# Nanobody edits against OLC1v1007935C1

The target was OLC1v1007935C1 from Oldenlandia corymbosa var. corymbosa.

Target sequence: MTCFTPNSVTITLILIIRLWCGFVNSTPNTTIDKEVCSGGTYLAGDPYTNSVAYVLDEVMINTPYSPGYQYGVFSPFLNSPALGFGGCAQFLSPLECSSCMVAAFNEVLKRCCGYVSGAVILTDCSIGYKDIEPDL

Starting nanobody, numbered sequentially along the chain: QVQLVESGGGLVQAGGSLRLSCAASGSTFGIIAMGWYRQAPGKQRDFLAVISSNGNTAYADSVKGRFTISRDNAKNTAYLQMNSLKVEDTAVYYCAAWTNTFDSPAYWGQGTQVTVSS

Predicted structure:
């Protein structure tokens, strides 16, 4: 089972931004309230890997700038489509929401690796992905 | 709980157009996506189009260029504009919705019949 992982350059930039924002005295509560991984598993090298990576990345980046701190997106890969979704608590600033979404992104990848559907609910934000095939 | 009601189906000649509507009611705040599927007699239900709450869309190759999904957020309604209809588009058309509640399955409407005559 192979999962998407950020490269070291991306991780370093995120850590630098989070340290800098810590001097602003804001930190979201990223305690894990719930995690759900379901729908079976997919094999290493499955094109669905790209769909999951795409939607989780888009959700992490865009949720802080979306109305109501909610965001949904579909992968562009027609043969293995995925739906990504996420949200932040309304009282968070955009920087706090961004920090929370990074934590949620890392947790859902860590905990639901290889599952067709997965979600992590932190106290102040959430992220998840689902396949969009019919439940027949 | 979310309820979905399709409308706009009917009989149309090949080459014609129809516009389907799917009105969502109930606990609609958490809807993150709405979509359209169809099921022809003896076939499995097929994906057609989907639109997210932020307006992003995706289409099946079989309908790309002929079908357009849209939504009216104020009315919690999704639309499927179907142009250049073919006899093989004859099916029951279903609306689906997904919420940000990850334990919930997709919500489905009752379906609306579309019949394309030659």
């Amino acid at each position: 089972m192979t999962c998407f992982t950020p490269n070291s350059v991306t991780i370093t930039l995120i850590l630098i931004i989070r340290l800098w924002c810590g001097f602003v005295n804001s930190t979201p509560n990223t305690t894990i309230d719930k995690e759900v991984c379901s729908g079976g598993t997919y094999l290493a090298g499955d094109p669905y890997t790209n769909s999951v990576a795409y939607v989780l990345d888009e959700v992490m980046i865009n949720t802080p700038y979306s109305p109501g701190y909610q965001y949904g997106v579909f992968s562009p890969f027609l043969n293995s489509p995925a739906l990504g979704f996420g949200g932040c608590a309304q009282f968070l600033s955009p920087l706090e929401c961004s920090s929370c979404m990074v934590a949620a992104f890392n947790e859902v990848l860590k905990r639901c690796c290889g599952y067709v559907s997965g979600a992590v609910i932190l106290t102040d934000c959430s992220i998840g992905y689902k396949d969009i095939e019919p439940d027949l | 709980q979310v309820q979905l009601v399709e409308s706009g189906g009917g009989l149309v000649q090949a080459g014609g157009s129809l516009r389907l509507s799917c009105a969502a009611s109930g606990s609609t705040f958490g809807i993150i996506a709405m979509g359209w599927y169809r099921q022809a007699p003896g076939k499995q239900r097929d994906f057609l189009a989907v639109i997210s709450s932020n307006g992003n869309t995706a289409y099946a190759d079989s309908v790309k260029g002929r079908f357009t999904i849209s939504r009216d957020n104020a009315k919690n309604t999704a639309y499927l504009q179907m142009n250049s209809l073919k006899v093989e588009d004859t099916a029951v058309y279903y609306c689906a919705a997904w919420t940000n509640t990850f334990d919930s399955p997709a919500y489905w409407g009752q379906g609306t019949q579309v019949t394309v005559s030659s």

All structures and changes in binding were predicted by computation, and none was measured.

## S53→R and A106→R

With S53→R in CDR2 and A106→R in CDR3, the target was predicted to be held more weakly. Neither original residue had a steady contact, and the mutant could not be placed reliably, leaving the cause unclear. The starting design remained the parent sequence.

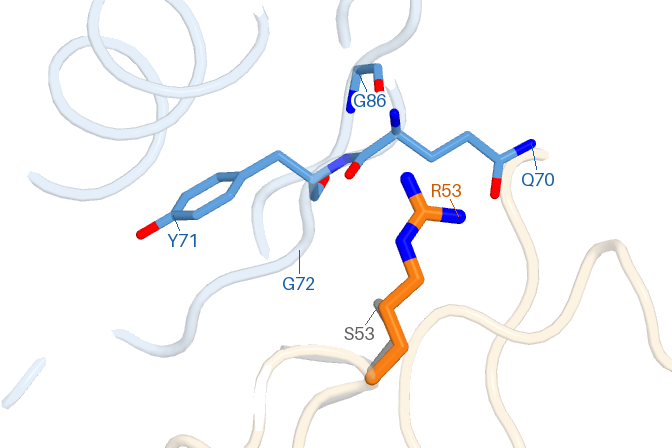
S53→R overlaid on the parent's pose near target Q70, Y71, G72 and G86, with the old side chain gray, the new one orange and target residues blue. Throughout, dashed lines are the polar contacts of just the one model drawn; a bond that most other predictions lack is treated as absent in the text.

## N56→S, P105→E and A106→L

Following N56→S in CDR2 and P105→E and A106→L in CDR3, predicted binding was far tighter. N56 had brushed target residues Y71 to F74, whereas S56 only grazed V73. Positions 105 and 106 had no steady contact before or after. The binder shifted, bringing its F29 against target Q70 and its I32 against Q70 and Y71, while giving up contacts with target L83 and I132. The gain may have come from this reseating, but no single edit could be credited. This mutant became the parent sequence.

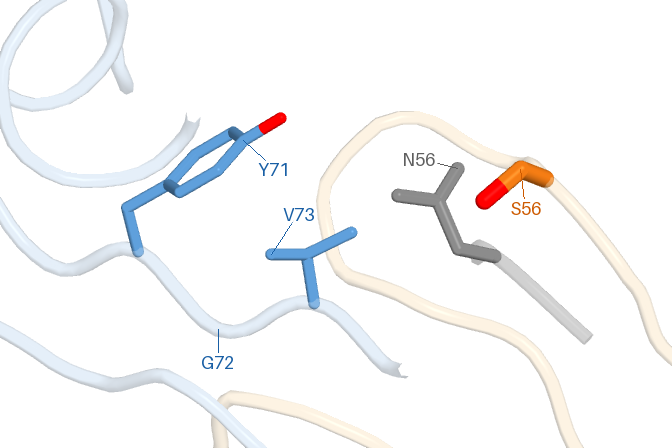
N56→S beside target Y71, G72 and V73.

## T57→I and L106→R

The mutant with T57→I in CDR2 and L106→R probably bound far less strongly. Position 57 stayed out of steady contact. R106, unlike leucine, formed a salt bridge with target D135 and hydrogen bonds to the backbone of I132 and E133. However, the binder moved and lost CDR1 packing on target Q70, Y71 and G72, which may have outweighed those bonds. The parent sequence was kept.

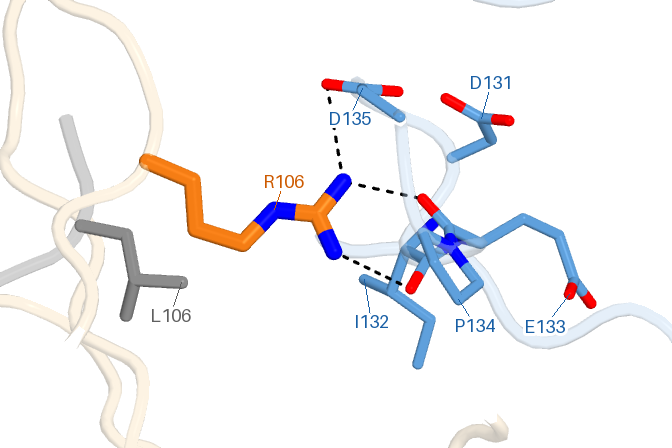
L106→R beside target residues D131 to D135.

## I32→V and F102→L

Adopting I32→V in CDR1 and F102→L in CDR3 was expected to loosen the hold on the target. L102 kept the phenylalanine's contacts with target K34, V36, A119 and I121. The shorter V32 no longer reached target F85, and neighboring CDR3 contacts with F85 and K130 also disappeared. Poorer coverage of F85 was a possible cause, and both edits were dropped.

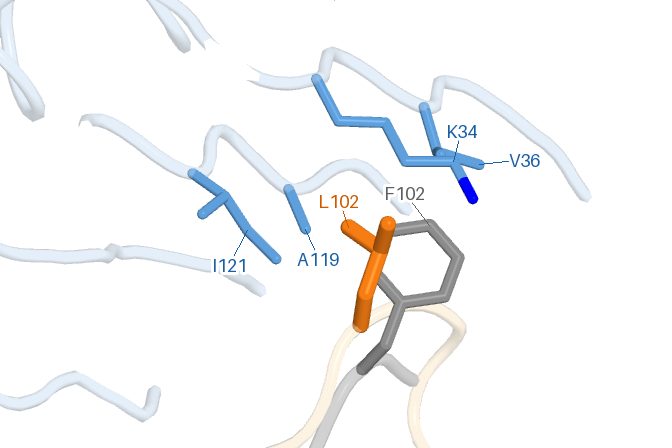
F102→L beside target K34, V36, A119 and I121.

## S53→R, N100→F and L106→R

After S53→R, N100→F in CDR3 and L106→R, modelled binding was far weaker. In the parent, S53 had hydrogen-bonded to the backbone of target G72, and N100 to target Q70 and the G86 backbone. Arginine may have been too large for the serine's place, but without a dependable pose the edits could not be told apart. None was retained.

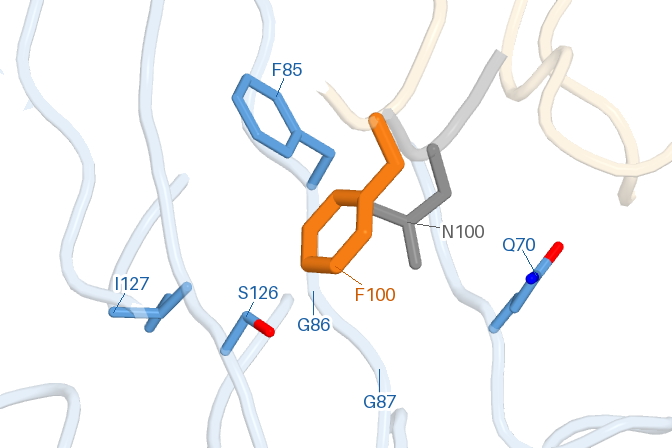
N100→F near target Q70, F85, G86, G87 and S126.

## S53→I and N100→L

The S53→I, N100→L mutant was predicted to bind far less strongly. I53 merely skimmed target Q70 to G72, and L100 rested on target F85 and G86. Both positions lost their hydrogen bonds, as did binder N54 with target Y71. These aliphatic side chains apparently offered too little in return, and the parent sequence stood.

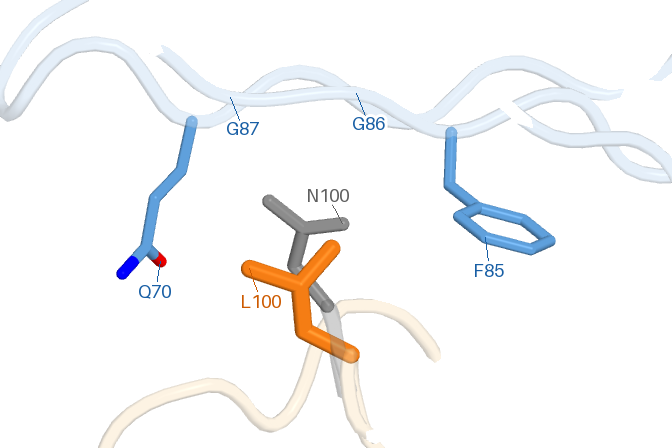
N100→L near target Q70, F85, G86 and G87.

## F29→D, A58→F and S104→H

With F29→D in CDR1, A58→F in CDR2 and S104→H in CDR3, the computed hold was far weaker. F29 had lain against target G68 and Q70, A58 against L78, and S104 against F85. Lost aromatic packing or added bulk could have been responsible, but no reliable pose emerged to decide. The mutant was discarded.

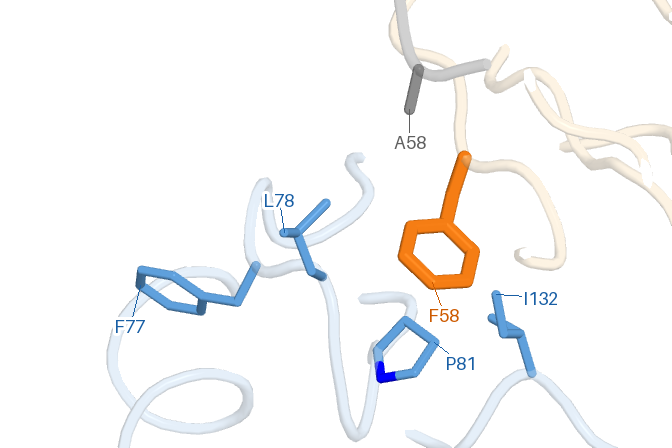
A58→F near target F77, L78, P81 and I132.

## T101→V and S104→D

Following T101→V and S104→D, both in CDR3, the binder was expected to bind far less tightly. T101 had only brushed target F85, while S104 had packed on it and bonded to target K130 through its backbone. A carboxylate may have been ill suited to the face of F85, although the mutant's placement was too uncertain to show this. Neither edit was kept.

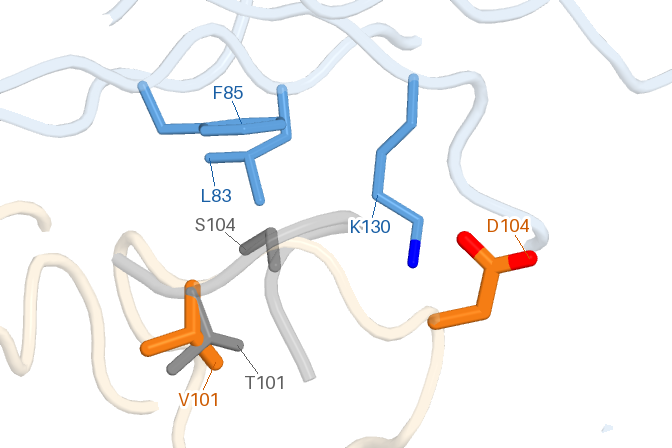
T101→V and S104→D overlaid on the parent's pose near target L83, F85 and K130.

## N54→D and D103→N

The mutant with N54→D in CDR2 and D103→N in CDR3 probably bound about as strongly as its parent. D54 still packed on target Y71, but lost the hydrogen bond to it and approached the like-charged target E58. N103 preserved the bond to target K130, which came from the binder's backbone and needed no acidic side chain. The parent sequence was unchanged.

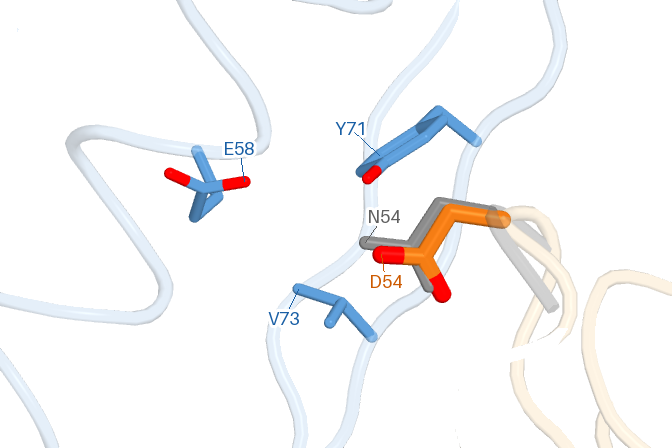
N54→D beside target E58, Y71 and V73.

## A33→L and S52→V

Taking up A33→L in CDR1 and S52→V in CDR2 gave a far weaker predicted hold. A33 had touched target F74, and S52 had packed on V73 and hydrogen-bonded to the F74 backbone. Valine lacks the serine's hydroxyl, and leucine may have crowded F74, but no trustworthy pose supported either explanation. Both edits were dropped.

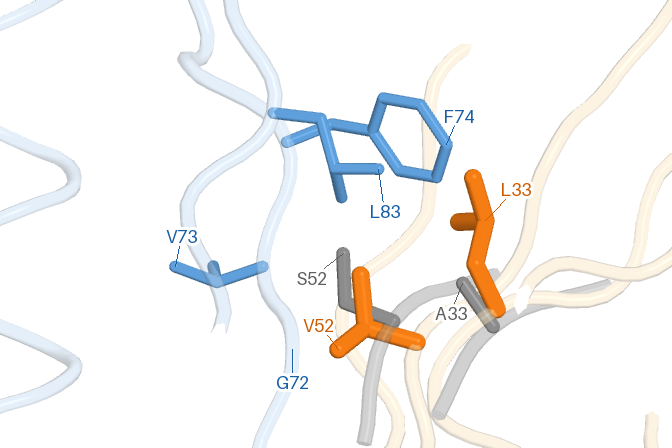
A33→L and S52→V overlaid on the parent's pose near target G72, V73, F74 and L83.

## A58→W, Y59→W and N100→I

After A58→W and Y59→W in CDR2, together with N100→I, computed binding fell sharply. W58 extended the alanine's contact with target L78 to P81 and I132, while W59 lost a faint touch on L78. I100 lay on target F85 and G86 without the asparagine's hydrogen bonds. The binder shifted and its I32 left target Q70 to G72, so the added packing seemingly came at a cost elsewhere. The parent sequence was retained.

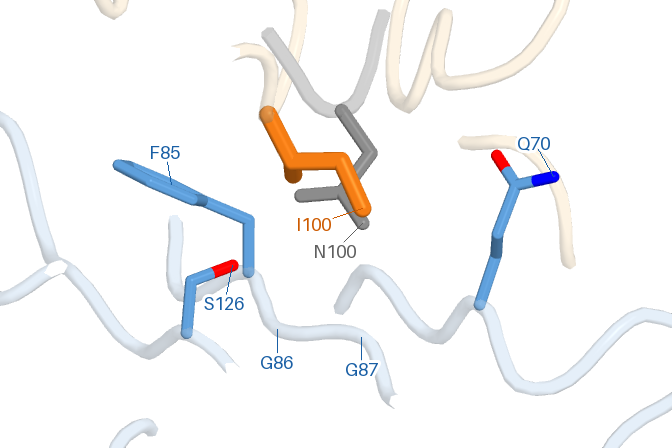
N100→I near target Q70, F85, G86, G87 and S126.

## A33→V and S104→Q

The A33→V, S104→Q mutant was expected to bind about as strongly as its parent. V33 traded target F74 for G72 and L83. Q104 packed on target F85 and K130, but binder positions 103 and 104 lost their backbone bonds to K130. Gains and losses appeared to balance, and the edits were not carried forward.

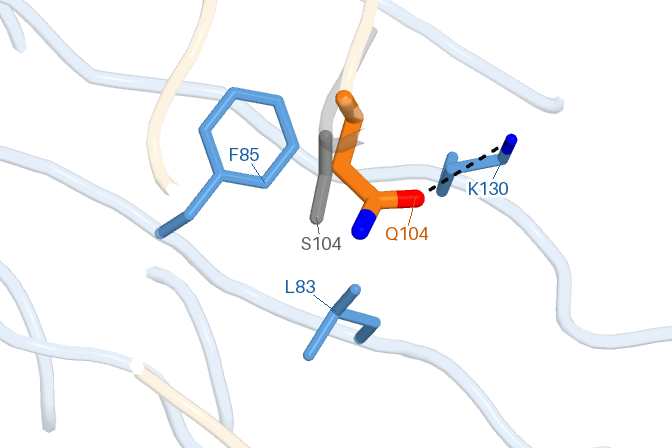
S104→Q beside target L83, F85 and K130.

## F29→L and N54→S

With F29→L and N54→S, the target was predicted to be held far more weakly. L29 only grazed target Q70, where phenylalanine had covered G68 and Q70. S54 hydrogen-bonded to the target G72 backbone instead of Y71. Binder I32 also lost target Q70 and Y71, suggesting a looser fit along this strand. The parent sequence stood.

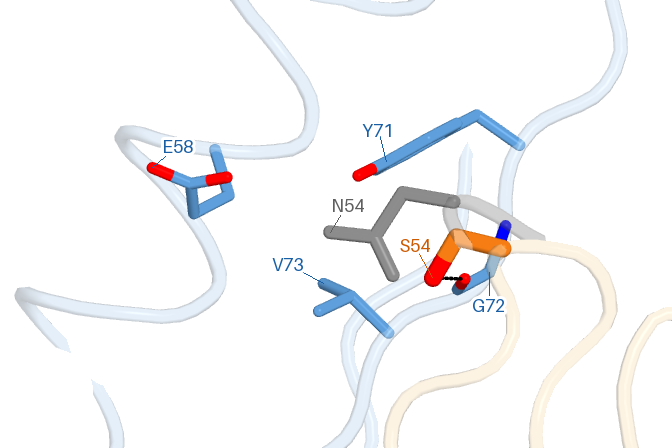
N54→S near target E58, Y71, G72 and V73.

## F102→G and S104→A

Following F102→G and S104→A, predicted binding was tighter. Glycine gave up the ring's packing on target K34, V36, A119 and I121, leaving only light contacts. A104 kept target F85 and the backbone bond to K130, and added packing on K130. Binder Y37, F47 and V50 engaged target I132, while CDR1 lost contacts with Q70 and Y71. A less bulky CDR3 may have let the framework settle closer. The pair entered the parent sequence.

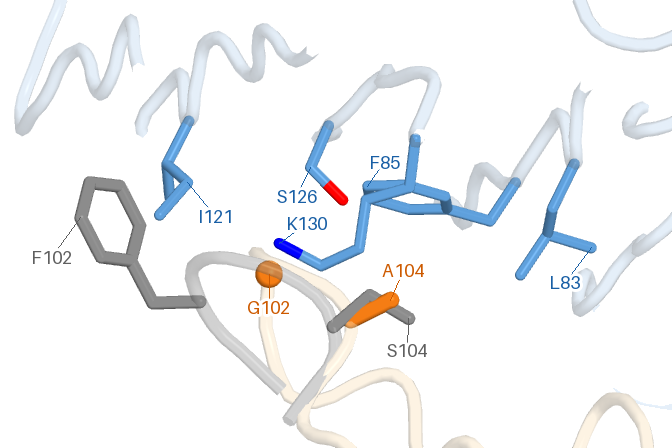
F102→G and S104→A, with the old binder overlaid on the new pose, near target L83, F85, I121, S126 and K130.

## A33→Y and S56→V

The mutant with A33→Y and S56→V probably bound far less strongly. In the parent, A33 had packed on target F74 and S56 had hydrogen-bonded to its backbone. As before, adding bulk and removing a hydroxyl beside F74 left no credible pose, consistent with a snug, partly polar fit. Neither edit was kept.

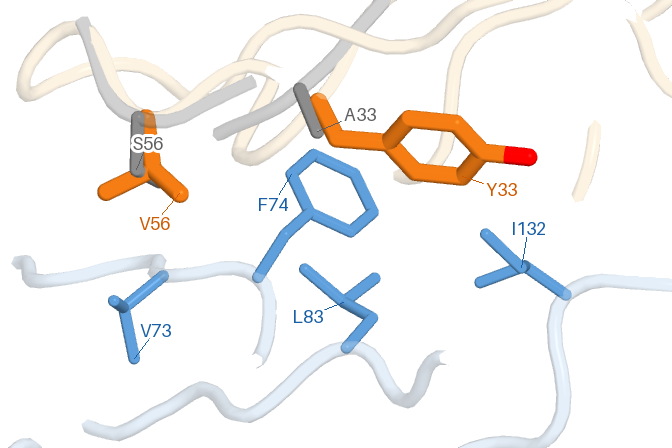
A33→Y and S56→V overlaid on the parent's pose near target V73, F74, L83 and I132.

## I32→M, W98→A and N100→T

Adopting I32→M with the CDR3 edits W98→A and N100→T was expected to weaken the hold greatly. M32 added target Y71 and G72 to its F85 contact, and T100 kept the hydrogen bond to Q70 but not to G86. A98 retained target L83 but lost I132, and as the binder shifted, its Y37 lost target I132 and P134. Removing the large indole plausibly undermined this hydrophobic patch. The mutant was discarded.

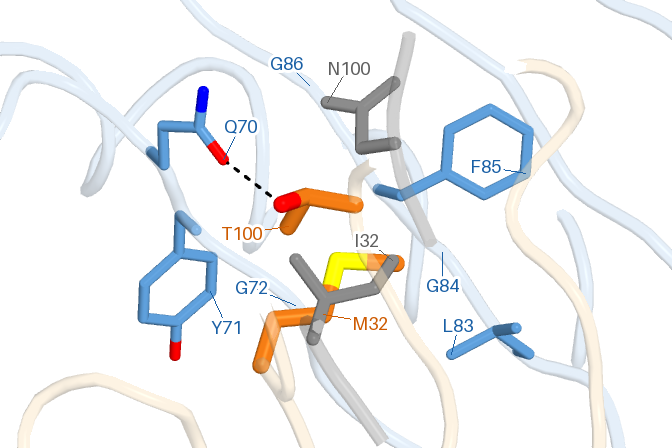
I32→M and N100→T near target Q70 to G72 and L83 to G86.

## N100→F and L106→R

After N100→F and L106→R, modelled binding was tighter. F100 replaced two hydrogen bonds with packing across target Q70, F85, G86 and G87, where the glycines offered a flat surface suited to a ring. R106, replacing a leucine without steady contacts, paired with target D135 and bonded to the I132 and E133 backbone. Binder G102 also gained a backbone bond to target S126. Both edits had appeared in a mutant with far weaker predicted binding, so its S53→R or its bulkier F102 and S104 may have made the difference. This mutant became the parent sequence.

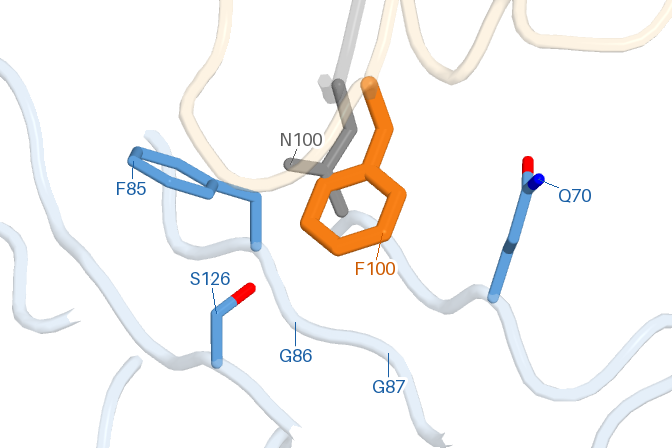
N100→F beside target Q70, F85, G86, G87 and S126.

## I32→V, F100→L and D103→T

The I32→V, F100→L, D103→T mutant was predicted to bind far less strongly. V32 exchanged target G72 and F85 for Y71, and L100 fell short of G87. T103 packed on target V36 and A119, but only a backbone bond replaced the salt bridge to K130. Reduced packing and the lost charge pair could both have contributed, and the parent sequence was kept.

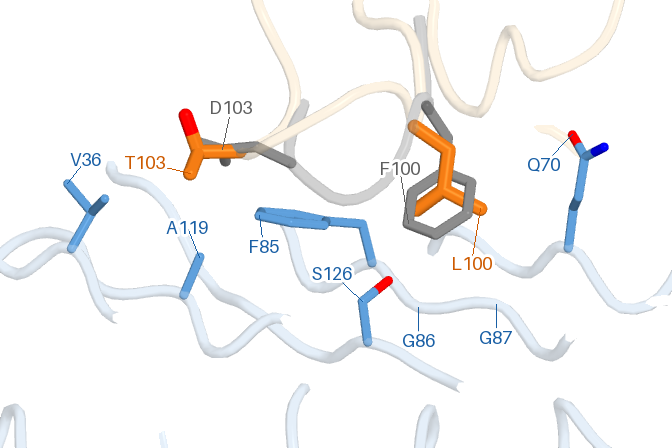
F100→L and D103→T near target V36, Q70, F85, G86, G87, A119 and S126.

## The final design

The best design carried N56→S, N100→F, F102→G, S104→A, P105→E and A106→R. Its interface was modelled with confidence, and its predicted binding was far stronger than that of the starting design.

Final sequence: QVQLVESGGGLVQAGGSLRLSCAASGSTFGIIAMGWYRQAPGKQRDFLAVISSNGSTAYADSVKGRFTISRDNAKNTAYLQMNSLKVEDTAVYYCAAWTFTGDAERYWGQGTQVTVSS

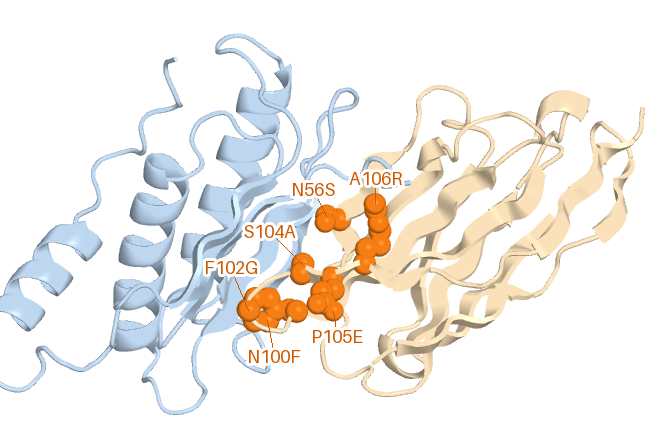
The final complex, with the target pale blue, the binder pale orange and side chains that differ from the start as orange spheres.

## What the predictions favored

The predictions favored hydrophobic coverage of two target patches. Binder I32, F100 and A104 covered target F85 and its neighbors, while binder Y37, F47, V50, W98 and W108 covered the region of L83, I132 and P134. Along target Y71 to F74, they favored small or polar side chains: A33, S52, S53, N54 and S56. In CDR3, they favored a flat ring at 100, little bulk at 102 and 104, and complementary charges, with D103 facing target K130 and R106 facing D135.

Edits came in groups, so these preferences remained inferences. The predictions argued against large residues at binder positions 33, 53 and 58, aliphatic residues at 100, shortening I32 or W98, and replacing the CDR2 serines with hydrophobic side chains.